The target is a Rieske (2Fe-2S) protein from Gemmatimonadaceae.

Target sequence: MHRATRRADGTAKYPIPAVDGATIDADNEVILVRTGGKVMAFALSCPHQRAMLKIKGGDTAFLCPKHKSEYRIDGEYIRGRATRSMDRRAITKDGRELVVDVDSVIQSDEDAAGWAAASVSV

Starting antibody Fv, with heavy (HC) and light (LC) chains each numbered sequentially: VH: EVQLVESGGGLVQPGGSLRLSCAASGFTISYDTMHWVRQAPGKGLEWVASIDLYDDDTSYADSVKGRFTISADTSKNTAYLQMNSLRAEDTAVYYCAREETYSGLGRRVKEEGLDYWGQGTLVTVSS VL: DIQMTQSPSSLSASVGDRVTITCRASQSIYRRLAWYQQKPGKAPKLLIYSAYNLQSGVPSRFSGSRSGTDFTLTISSLQPEDFATYYCQQLLSDPLTFGQGTKVEIK

Co-folded model of the target and the binder:
């Protein structure tokens, strides 16, 4: 995935990923995921203590290195010390590009409907 | 309105102990990280310790490890710094500060910064 | 430990000047940097969080930017109330180190 430049309005633009999977733009603290015909953006920080999440192979897509919280490719909590799923960032589609608000946080325990809707179809 | 009020500073001899308190109002500390930051007279800011109240995870600057203990009592909405084996170089104004790690529905969450500070309490370590 | 090297250590400027203060991290800290203002006898005040973002209630003449491990606080038009000492702080990993500070004096 291409690294994106943070814009003055607090957004970053990404090309639509060509294949399913996850990529990290650590400079903007974004995890960009394509799965199931959708693209989602997640905060890089673990909901538990803001440790930077790592991409893991196998059935667990994301791992918090500090307290070993585990998450699925769609950000859903599996197990660990966290009390919620991975935080999503607001994402829209602008032509052939994705626009992510890199400062936004949508929390699954505060806004379950907004969290589930924070995706774009591709 | 968020407020943090430090207390417990004073004059103490080398080798002595003090316990600082940081009473919080206007928010509940249960889901935040609380910090102690000190400033020696005429000097810059030095981070001392933090406690993440989500799971009581603590961290310390090397200069205070083994001598200082950060803790909190969520029922009193108060954080503490127990300072033992005090040295002259611990003389400083001690600030408590908040790092917000959880916020309400759909709002932007601050990710990097100590957004509220107390007014500080002076600790003087002198013979 | 991550060292934060702040420059200059002091400066004098006139009202209306553009002022820049820099911090350099000894390693990558991504955007995990804050800027603070401290006036004499007062507690520090958060100006900028996440390298870029203006804290609520802070005048828009303040801004933050980043180029790699170099971070800049800019005051676009210095005002008399901006006389203060400014600090950066990295928030990537413990210990959460501050820069040494920059004292800004108004001519």
């Amino acid at each position: 995935m291409h690294r994106a430049t943070r814009r003055a309005d607090g957004t970053a633009k990404y090309p639509i990923p060509a294949v399913d999977g996850a990529t990290i733009d650590a400079d903007n603290e974004v995890i960009l995921v394509r799965t199931g015909g959708k693209v989602m953006a997640f905060a890089l920080s673990c909901p538990h203590q803001r440790a930077m999440l790592k991409i893991k192979g196998g059935d667990t897509a994301f791992l918090c290195p500090k307290h070993k919280s585990e998450y699925r490719i769609d950000g859903e909590y599996i197990r660990g010390r966290a009390t919620r799923s991975m935080d999503r960032r607001a994402i829209t589609k602008d032509g052939r590009e994705l626009v992510v608000d890199v400062d936004s946080v949508i929390q699954s325990d505060e806004d379950a409907a907004g969290w589930a809707a924070a995706s774009v179809s591709v | 309105e968020v407020q943090l009020v430090e207390s417990g500073g004073g004059l103490v001899q080398p080798g002595g102990s003090l316990r600082l308190s940081c009473a919080a109002s206007g928010f509940t500390i249960s889901y935040d990280t609380m910090h102690w930051v000190r400033q020696a007279p005429g000097k810059g800011l030095e981070w001392v310790a933090s406690i993440d109240l989500y799971d009581d995870d603590t961290s310390y600057a090397d200069s205070v490890k083994g001598r200082f203990t950060i803790s909190a009592d969520t029922s009193k909405n108060t954080a503490y710094l127990q300072m033992n084996s005090l040295r002259a170089e611990d003389t400083a104004v001690y600030y408590c500060a908040r790092e917000e790690t959880y916020s309400g529905l759909g709002r932007r969450v601050k990710e990097e910064g100590l957004d509220y500070w107390g007014q500080g309490t002076l600790v003087t370590v002198s013979s | 430990d991550i060292q934060m090297t702040q420059s200059p250590s002091s400066l004098s400027a006139s009202v209306g000047d553009r002022v820049t203060i820099t911090c350099r991290a000894s390693q990558s800290i991504y955007r995990r940097l804050a800027w603070y203002q401290q006036k004499p006898g007062k507690a520090p005040k958060l100006l900028i969080y996440s390298a870029y973002n203006l804290q609520s209630g802070v005048p828009s003449r303040f801004s933050g930017s980043r180029s790699g491990t170099d971070f800049t606080l800019t005051i676009s038009s210095l005002q008399p109330e901006d006389f203060a000492t400014y600090y950066c702080q990295q928030l990537l990993s413990d210990p959460l180190t501050f820069g040494q500070g920059t004292k800004v004096e108004i001519k």

All structures and effects on binding are computed, and none has been tested experimentally.

The first mutant has phenylalanine in place of HC Tyr54 and lysine in place of LC Arg31. Predicted affinity falls sharply from the starting baseline, and no reliable pose emerges. Tyr54 lay against target His48 and Thr83, while Arg31 paired with target Asp103 and hydrogen-bonded to the Val102 backbone. Lysine may be unable to reproduce arginine's network, though either edit could be responsible.

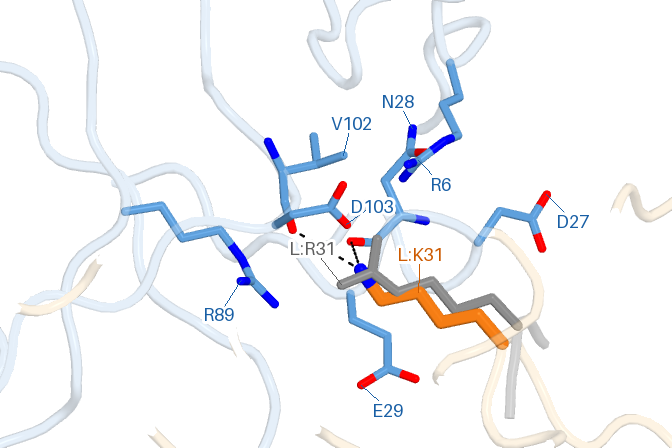
Lysine (orange) in place of LC Arg31 (gray), with target residues including Glu29, Val102 and Asp103 (blue). These views use one predicted model apiece and draw its polar contacts as dashes; the discussion ignores those that don't recur across predictions.

With aspartate in place of HC Tyr31 and lysine in place of HC Arg108, the modelled interface improves, and this becomes the baseline. Position 31 has no lasting contact either way. Arg108 formed a salt bridge with target Asp101, whereas lysine only brushes Asp103, so the contacts leave the gain unexplained.

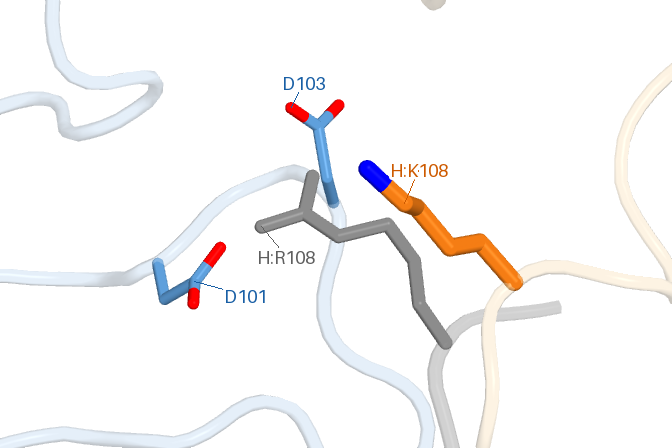
Lysine in place of HC Arg108, with target Asp101 and Asp103.

Next come arginine in place of HC Tyr102, lysine in place of LC Arg32 and alanine in place of LC Tyr52. The modelled interface deteriorates severely, leaving no trustworthy pose. The tyrosines met target His48 and Arg6, respectively. Arg32 paired with target Glu29 and hydrogen-bonded to Ser45 and the Arg50 backbone, an arrangement that plausibly needs its branched guanidinium group.

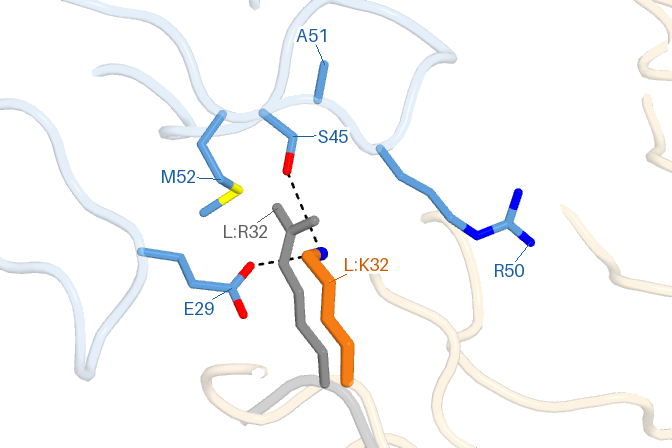
Lysine in place of LC Arg32, with target Glu29, Ser45, Arg50 and Met52.

In HC CDR3, a mutant takes glycine in place of Tyr102, serine in place of Gly106 and phenylalanine in place of Glu112. Predicted affinity rises, and all three are carried forward. Glycine gives up the contact with target His48, and serine only grazes target Glu110. Where Glu112 had no stable partner in the baseline, phenylalanine rests against target Glu29 and Arg50. Covering their side chains with a ring may drive the gain.

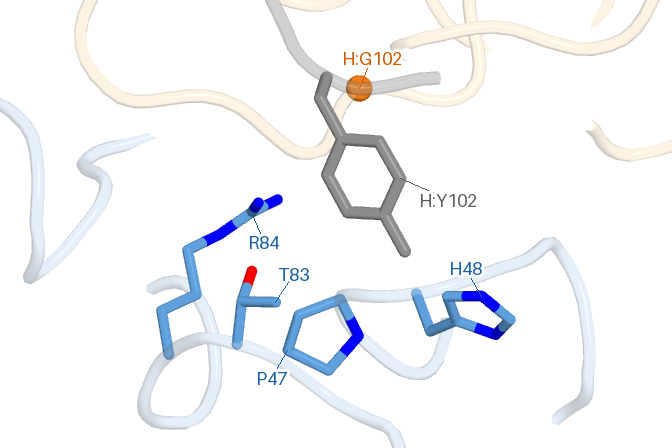
Glycine in place of HC Tyr102, with target Pro47, His48, Thr83 and Arg84.

The same HC loop then receives proline in place of Glu100, serine in place of Leu105 and proline in place of Val109. The modelled interface improves, making this the baseline. Pro100 and Ser105 hold no contacts, but Pro109 settles against target Val105, which valine only skimmed, and LC Leu96 now meets target Arg50. Prolines restrict the backbone and may steady this long loop.

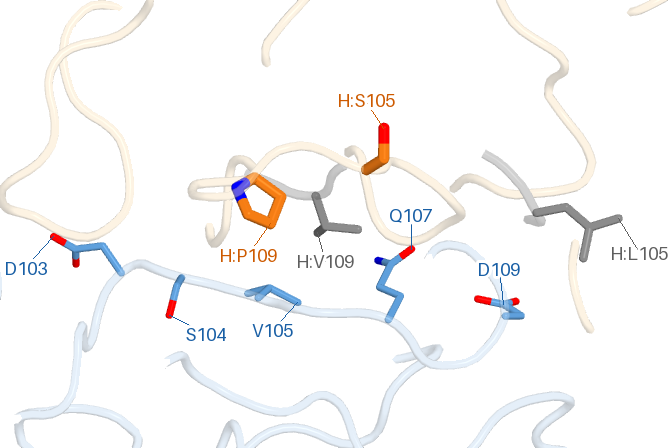
Proline in place of HC Val109 and serine in place of HC Leu105, with target Asp103, Val105 and Gln107.

Glycine in place of HC Thr101, serine in place of HC Arg107 and phenylalanine in place of LC Asn53 make predicted affinity fall. The HC residues were only marginally engaged. Asn53, in CDR2, hydrogen-bonded to target Arg6 and Asp103, while phenylalanine can only lean on Asp103. The salt bridge from HC Glu111 to target Arg89 also disappears. The baseline stands.

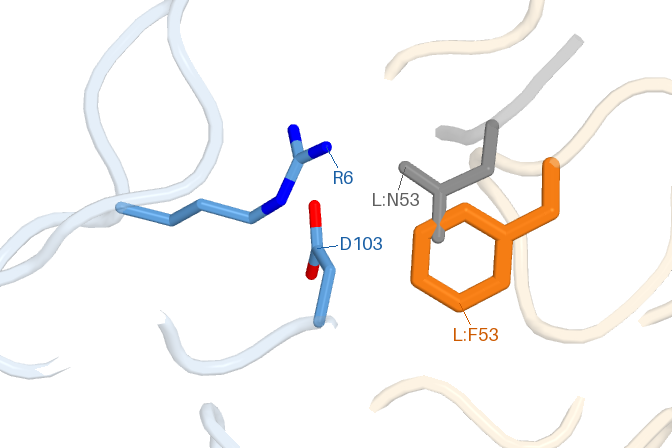
Phenylalanine in place of LC Asn53, with target Arg6 and Asp103.

Another mutant combines arginine in place of HC Gly104, phenylalanine in place of LC Asn53 and asparagine in place of LC Asp94. Predicted affinity falls steeply. Arg104 finds little to hold, and Phe53 again lacks asparagine's hydrogen bonds. Neutralizing position 94, in CDR3, removes a salt bridge to target Arg50, which probably adds to the cost.

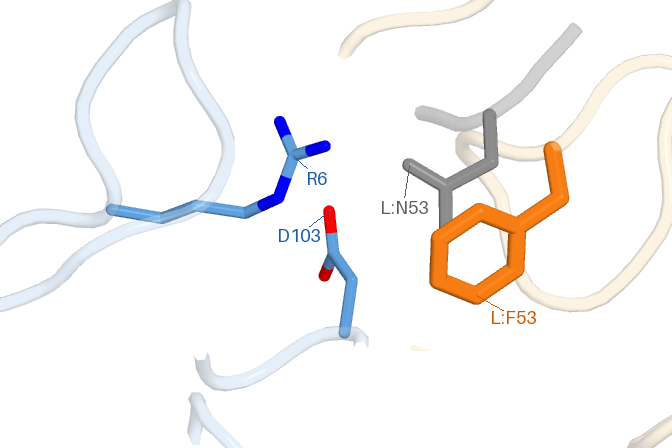
Phenylalanine in place of LC Asn53, beside target Arg6 and Asp103.

With asparagine in place of HC Ser106 and arginine in place of both LC Tyr52 and LC Leu91, the modelled interface deteriorates greatly. Position 106 stays unengaged. Arg52 gains a salt bridge to target Asp103 but puts positive charge beside target Arg6, where tyrosine had rested. The pose shifts, and both the backbone hydrogen bond from position 91 and the HC Phe112 contact with target Arg50 are lost.

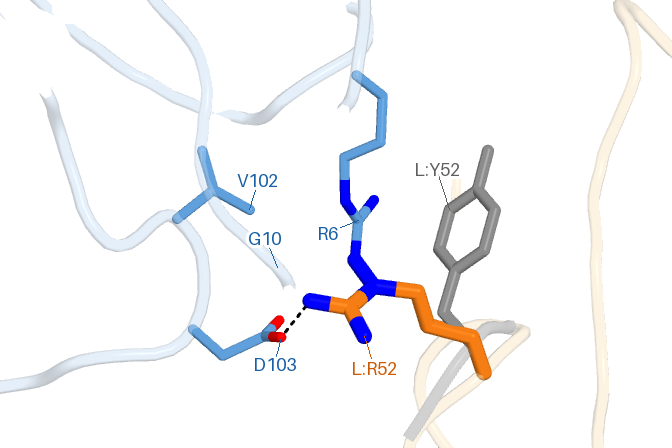
Arginine in place of LC Tyr52, with target Arg6, Val102 and Asp103.

The next edits are glutamate in place of HC Asp57, alanine in place of HC Ser103 and isoleucine in place of LC Leu96. Predicted affinity falls. Position 103 is peripheral either way, but Glu57 loses the salt bridge to target Lys66 and Ile96 no longer meets target Arg50. Length and branching seem to matter even when charge or hydrophobicity is preserved.

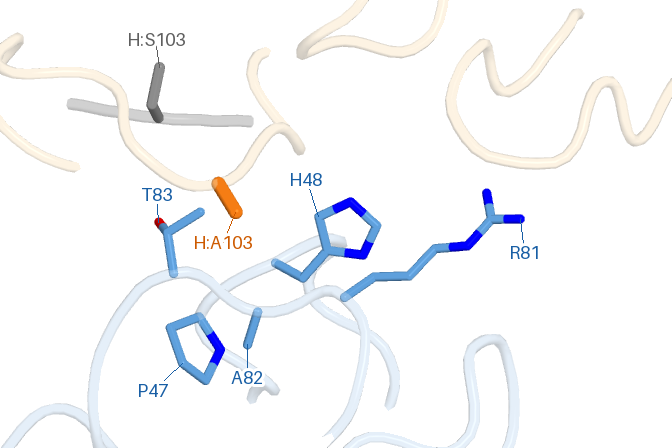
Alanine in place of HC Ser103, with the old binder laid onto the new pose near target His48 and Thr83.

A mutant carrying glycine in place of HC Asp52, histidine in place of HC Pro109 and arginine in place of LC Tyr30 shows a large fall in predicted affinity. Glycine cannot keep the hydrogen bond to target Gln49, and histidine leaves target Val105. Arg30 pairs with target Glu29 but abandons tyrosine's contact with Met52. The new charge pair apparently cannot repay these losses.

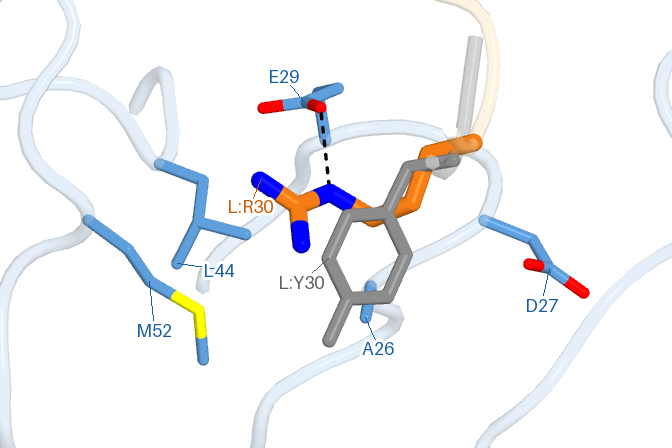
Arginine in place of LC Tyr30, with target Ala26, Glu29 and Met52.

The following mutant has isoleucine in place of HC Pro109, phenylalanine in place of LC Tyr52 and glycine in place of LC Asn53. The modelled interface deteriorates. Phe52 keeps a ring against target Arg6, but isoleucine trades target Val105 for Gln107, and glycine forfeits the hydrogen bonds to Arg6 and Asp103. Since Gly53 adds no bulk, the missing amide may be what counts there.

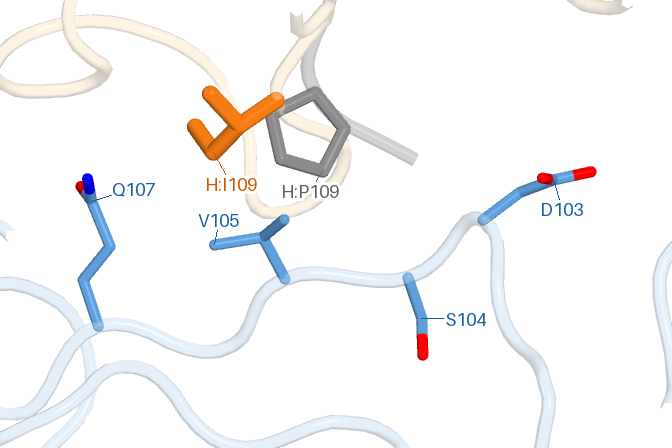
Isoleucine in place of HC Pro109, with target Val105 and Gln107.

Given arginine in place of HC Gly102, lysine in place of HC Pro109 and tryptophan in place of LC Tyr52, predicted affinity falls heavily. Trp52 still meets target Arg6. Position 102 swaps a backbone hydrogen bond to target Gln107 for a bond to the His48 backbone. Lys109 leaves target Val105 and approaches Arg84, where repulsion is likely.

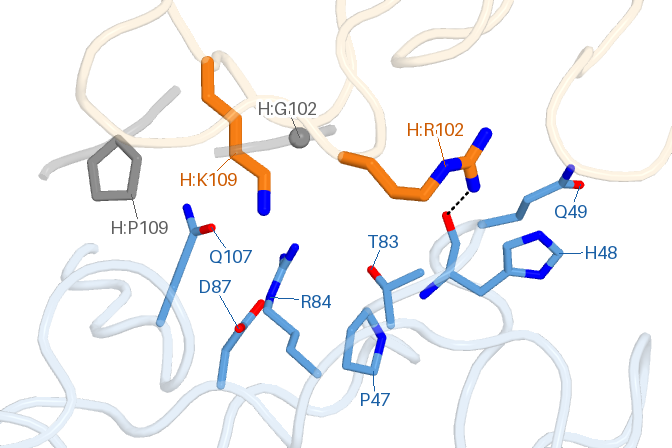
Arginine in place of HC Gly102 and lysine in place of HC Pro109, with target His48, Arg84 and Gln107.

Lysine in place of HC Thr101, isoleucine in place of HC Pro109 and asparagine in place of LC Tyr52 follow, and the modelled interface deteriorates markedly. Lys101 reaches target His48 and Arg50, Ile109 engages target Asp103 through Val105, and Asn52 stays against target Arg6. However, LC Arg31 and LC Asp94 lose their salt bridges to Asp103 and Arg50, suggesting that the new contacts displace more valuable ones.

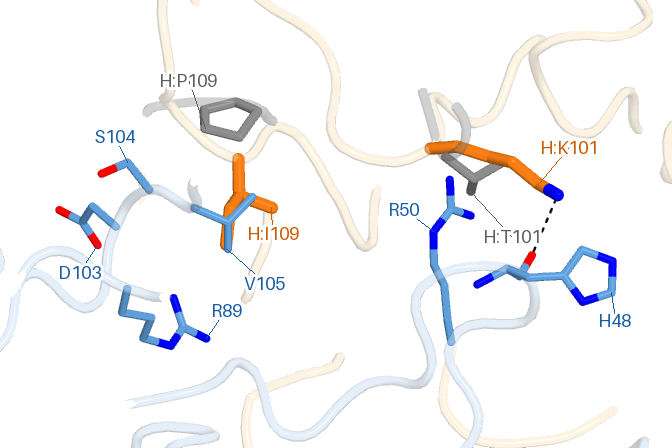
Lysine in place of HC Thr101 and isoleucine in place of HC Pro109, with target His48, Arg50 and Val105.

Pairing isoleucine in place of HC Glu111 with phenylalanine in place of LC Asn53 makes predicted affinity fall. Glu111 bridged to target Arg89 and touched Val105, and isoleucine does neither. Phe53 again sheds the hydrogen bonds, while HC Lys110 moves against the like-charged target Arg50. Both edited sites appear to prefer polar groups.

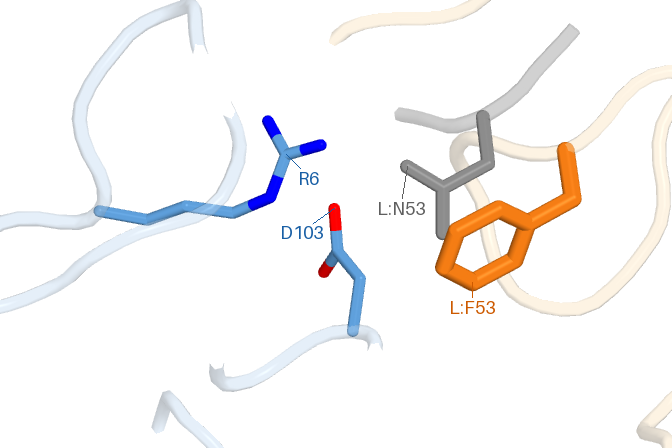
Phenylalanine in place of LC Asn53, near target Arg6 and Asp103.

With glutamate in place of HC Gly102, phenylalanine in place of LC Asn53 and asparagine in place of LC Asp94, the modelled interface deteriorates sharply. Glu102 loses the backbone bond to target Gln107 and hardly reaches target Arg50, which is stripped of its salt bridges to LC Asp94 and HC Glu99. Both mutants combining Phe53 with Asn94 suffer large predicted losses, hinting that the charge at 94 matters.

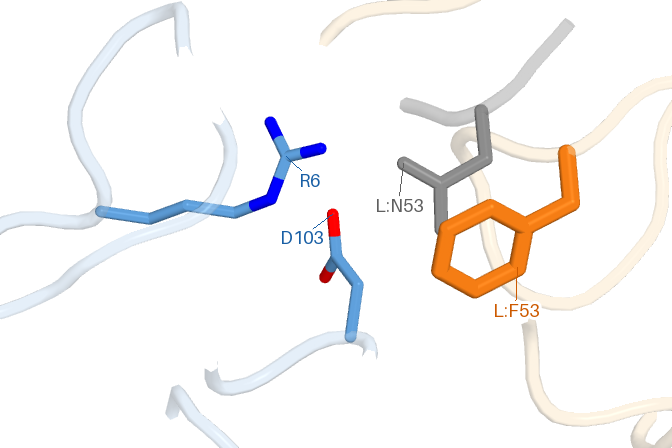
Phenylalanine in place of LC Asn53, shown with target Arg6 and Asp103.

A further mutant has just glycine in place of HC Thr101 and phenylalanine in place of LC Asn53. Predicted affinity falls, as it did when HC Ser107 accompanied them, so that serine is not needed for the loss. Position 101 remains marginal, while Asn53's hydrogen bonds and the HC Glu111 bridge to target Arg89 vanish again. Phe53 is the likelier cause, though it is never tested alone.

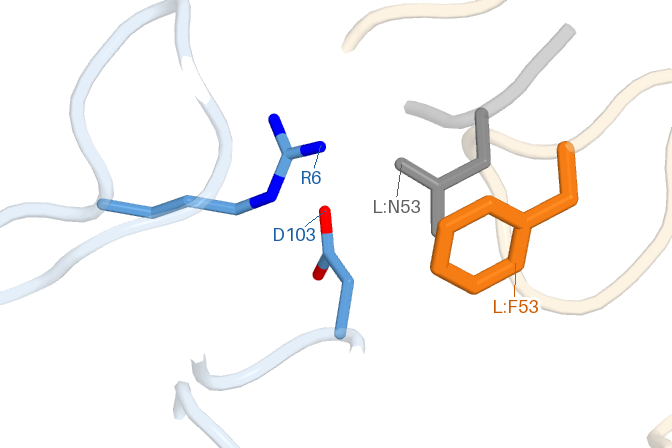
Phenylalanine in place of LC Asn53, alongside target Arg6 and Asp103.

The best design is therefore the fifth mutant, with a confidently modelled interface and predicted affinity far above the start. It carries HC Asp31, Pro100, Gly102, Ser105, Ser106, Lys108, Pro109 and Phe112, with the LC unchanged.

Final sequence: VH: EVQLVESGGGLVQPGGSLRLSCAASGFTISDDTMHWVRQAPGKGLEWVASIDLYDDDTSYADSVKGRFTISADTSKNTAYLQMNSLRAEDTAVYYCAREPTGSGSSRKPKEFGLDYWGQGTLVTVSS VL: DIQMTQSPSSLSASVGDRVTITCRASQSIYRRLAWYQQKPGKAPKLLIYSAYNLQSGVPSRFSGSRSGTDFTLTISSLQPEDFATYYCQQLLSDPLTFGQGTKVEIK

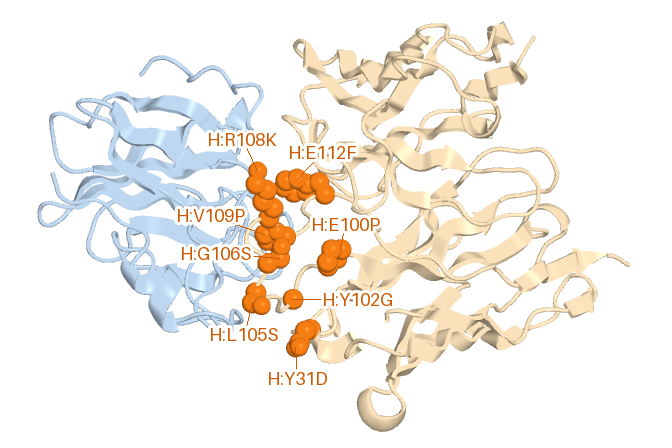
The final complex, with the target pale blue, the binder pale orange and side chains that differ from the start as orange spheres.

The predictions favor surrounding target Arg50 with acids at HC 99 and LC 94, an aromatic ring at HC 112 and leucine at LC 96. They favor arginines at LC 31 and 32 for target Asp103 and Glu29, and a small amide at LC 53 linking target Arg6 and Asp103. HC Asp52, Asp57 and Glu111 suit target Gln49, Lys66 and Arg89, while tyrosines at HC 54, LC 30 and LC 52 cover target His48, Met52 and Arg6. In HC CDR3, they prefer glycine at 102 and proline at 109, against target Val105. Although edits were only tested in groups, the models argue against adding positive charge near the target's arginines, removing the acids that pair with them, or assuming that a similar side chain will preserve a precise contact.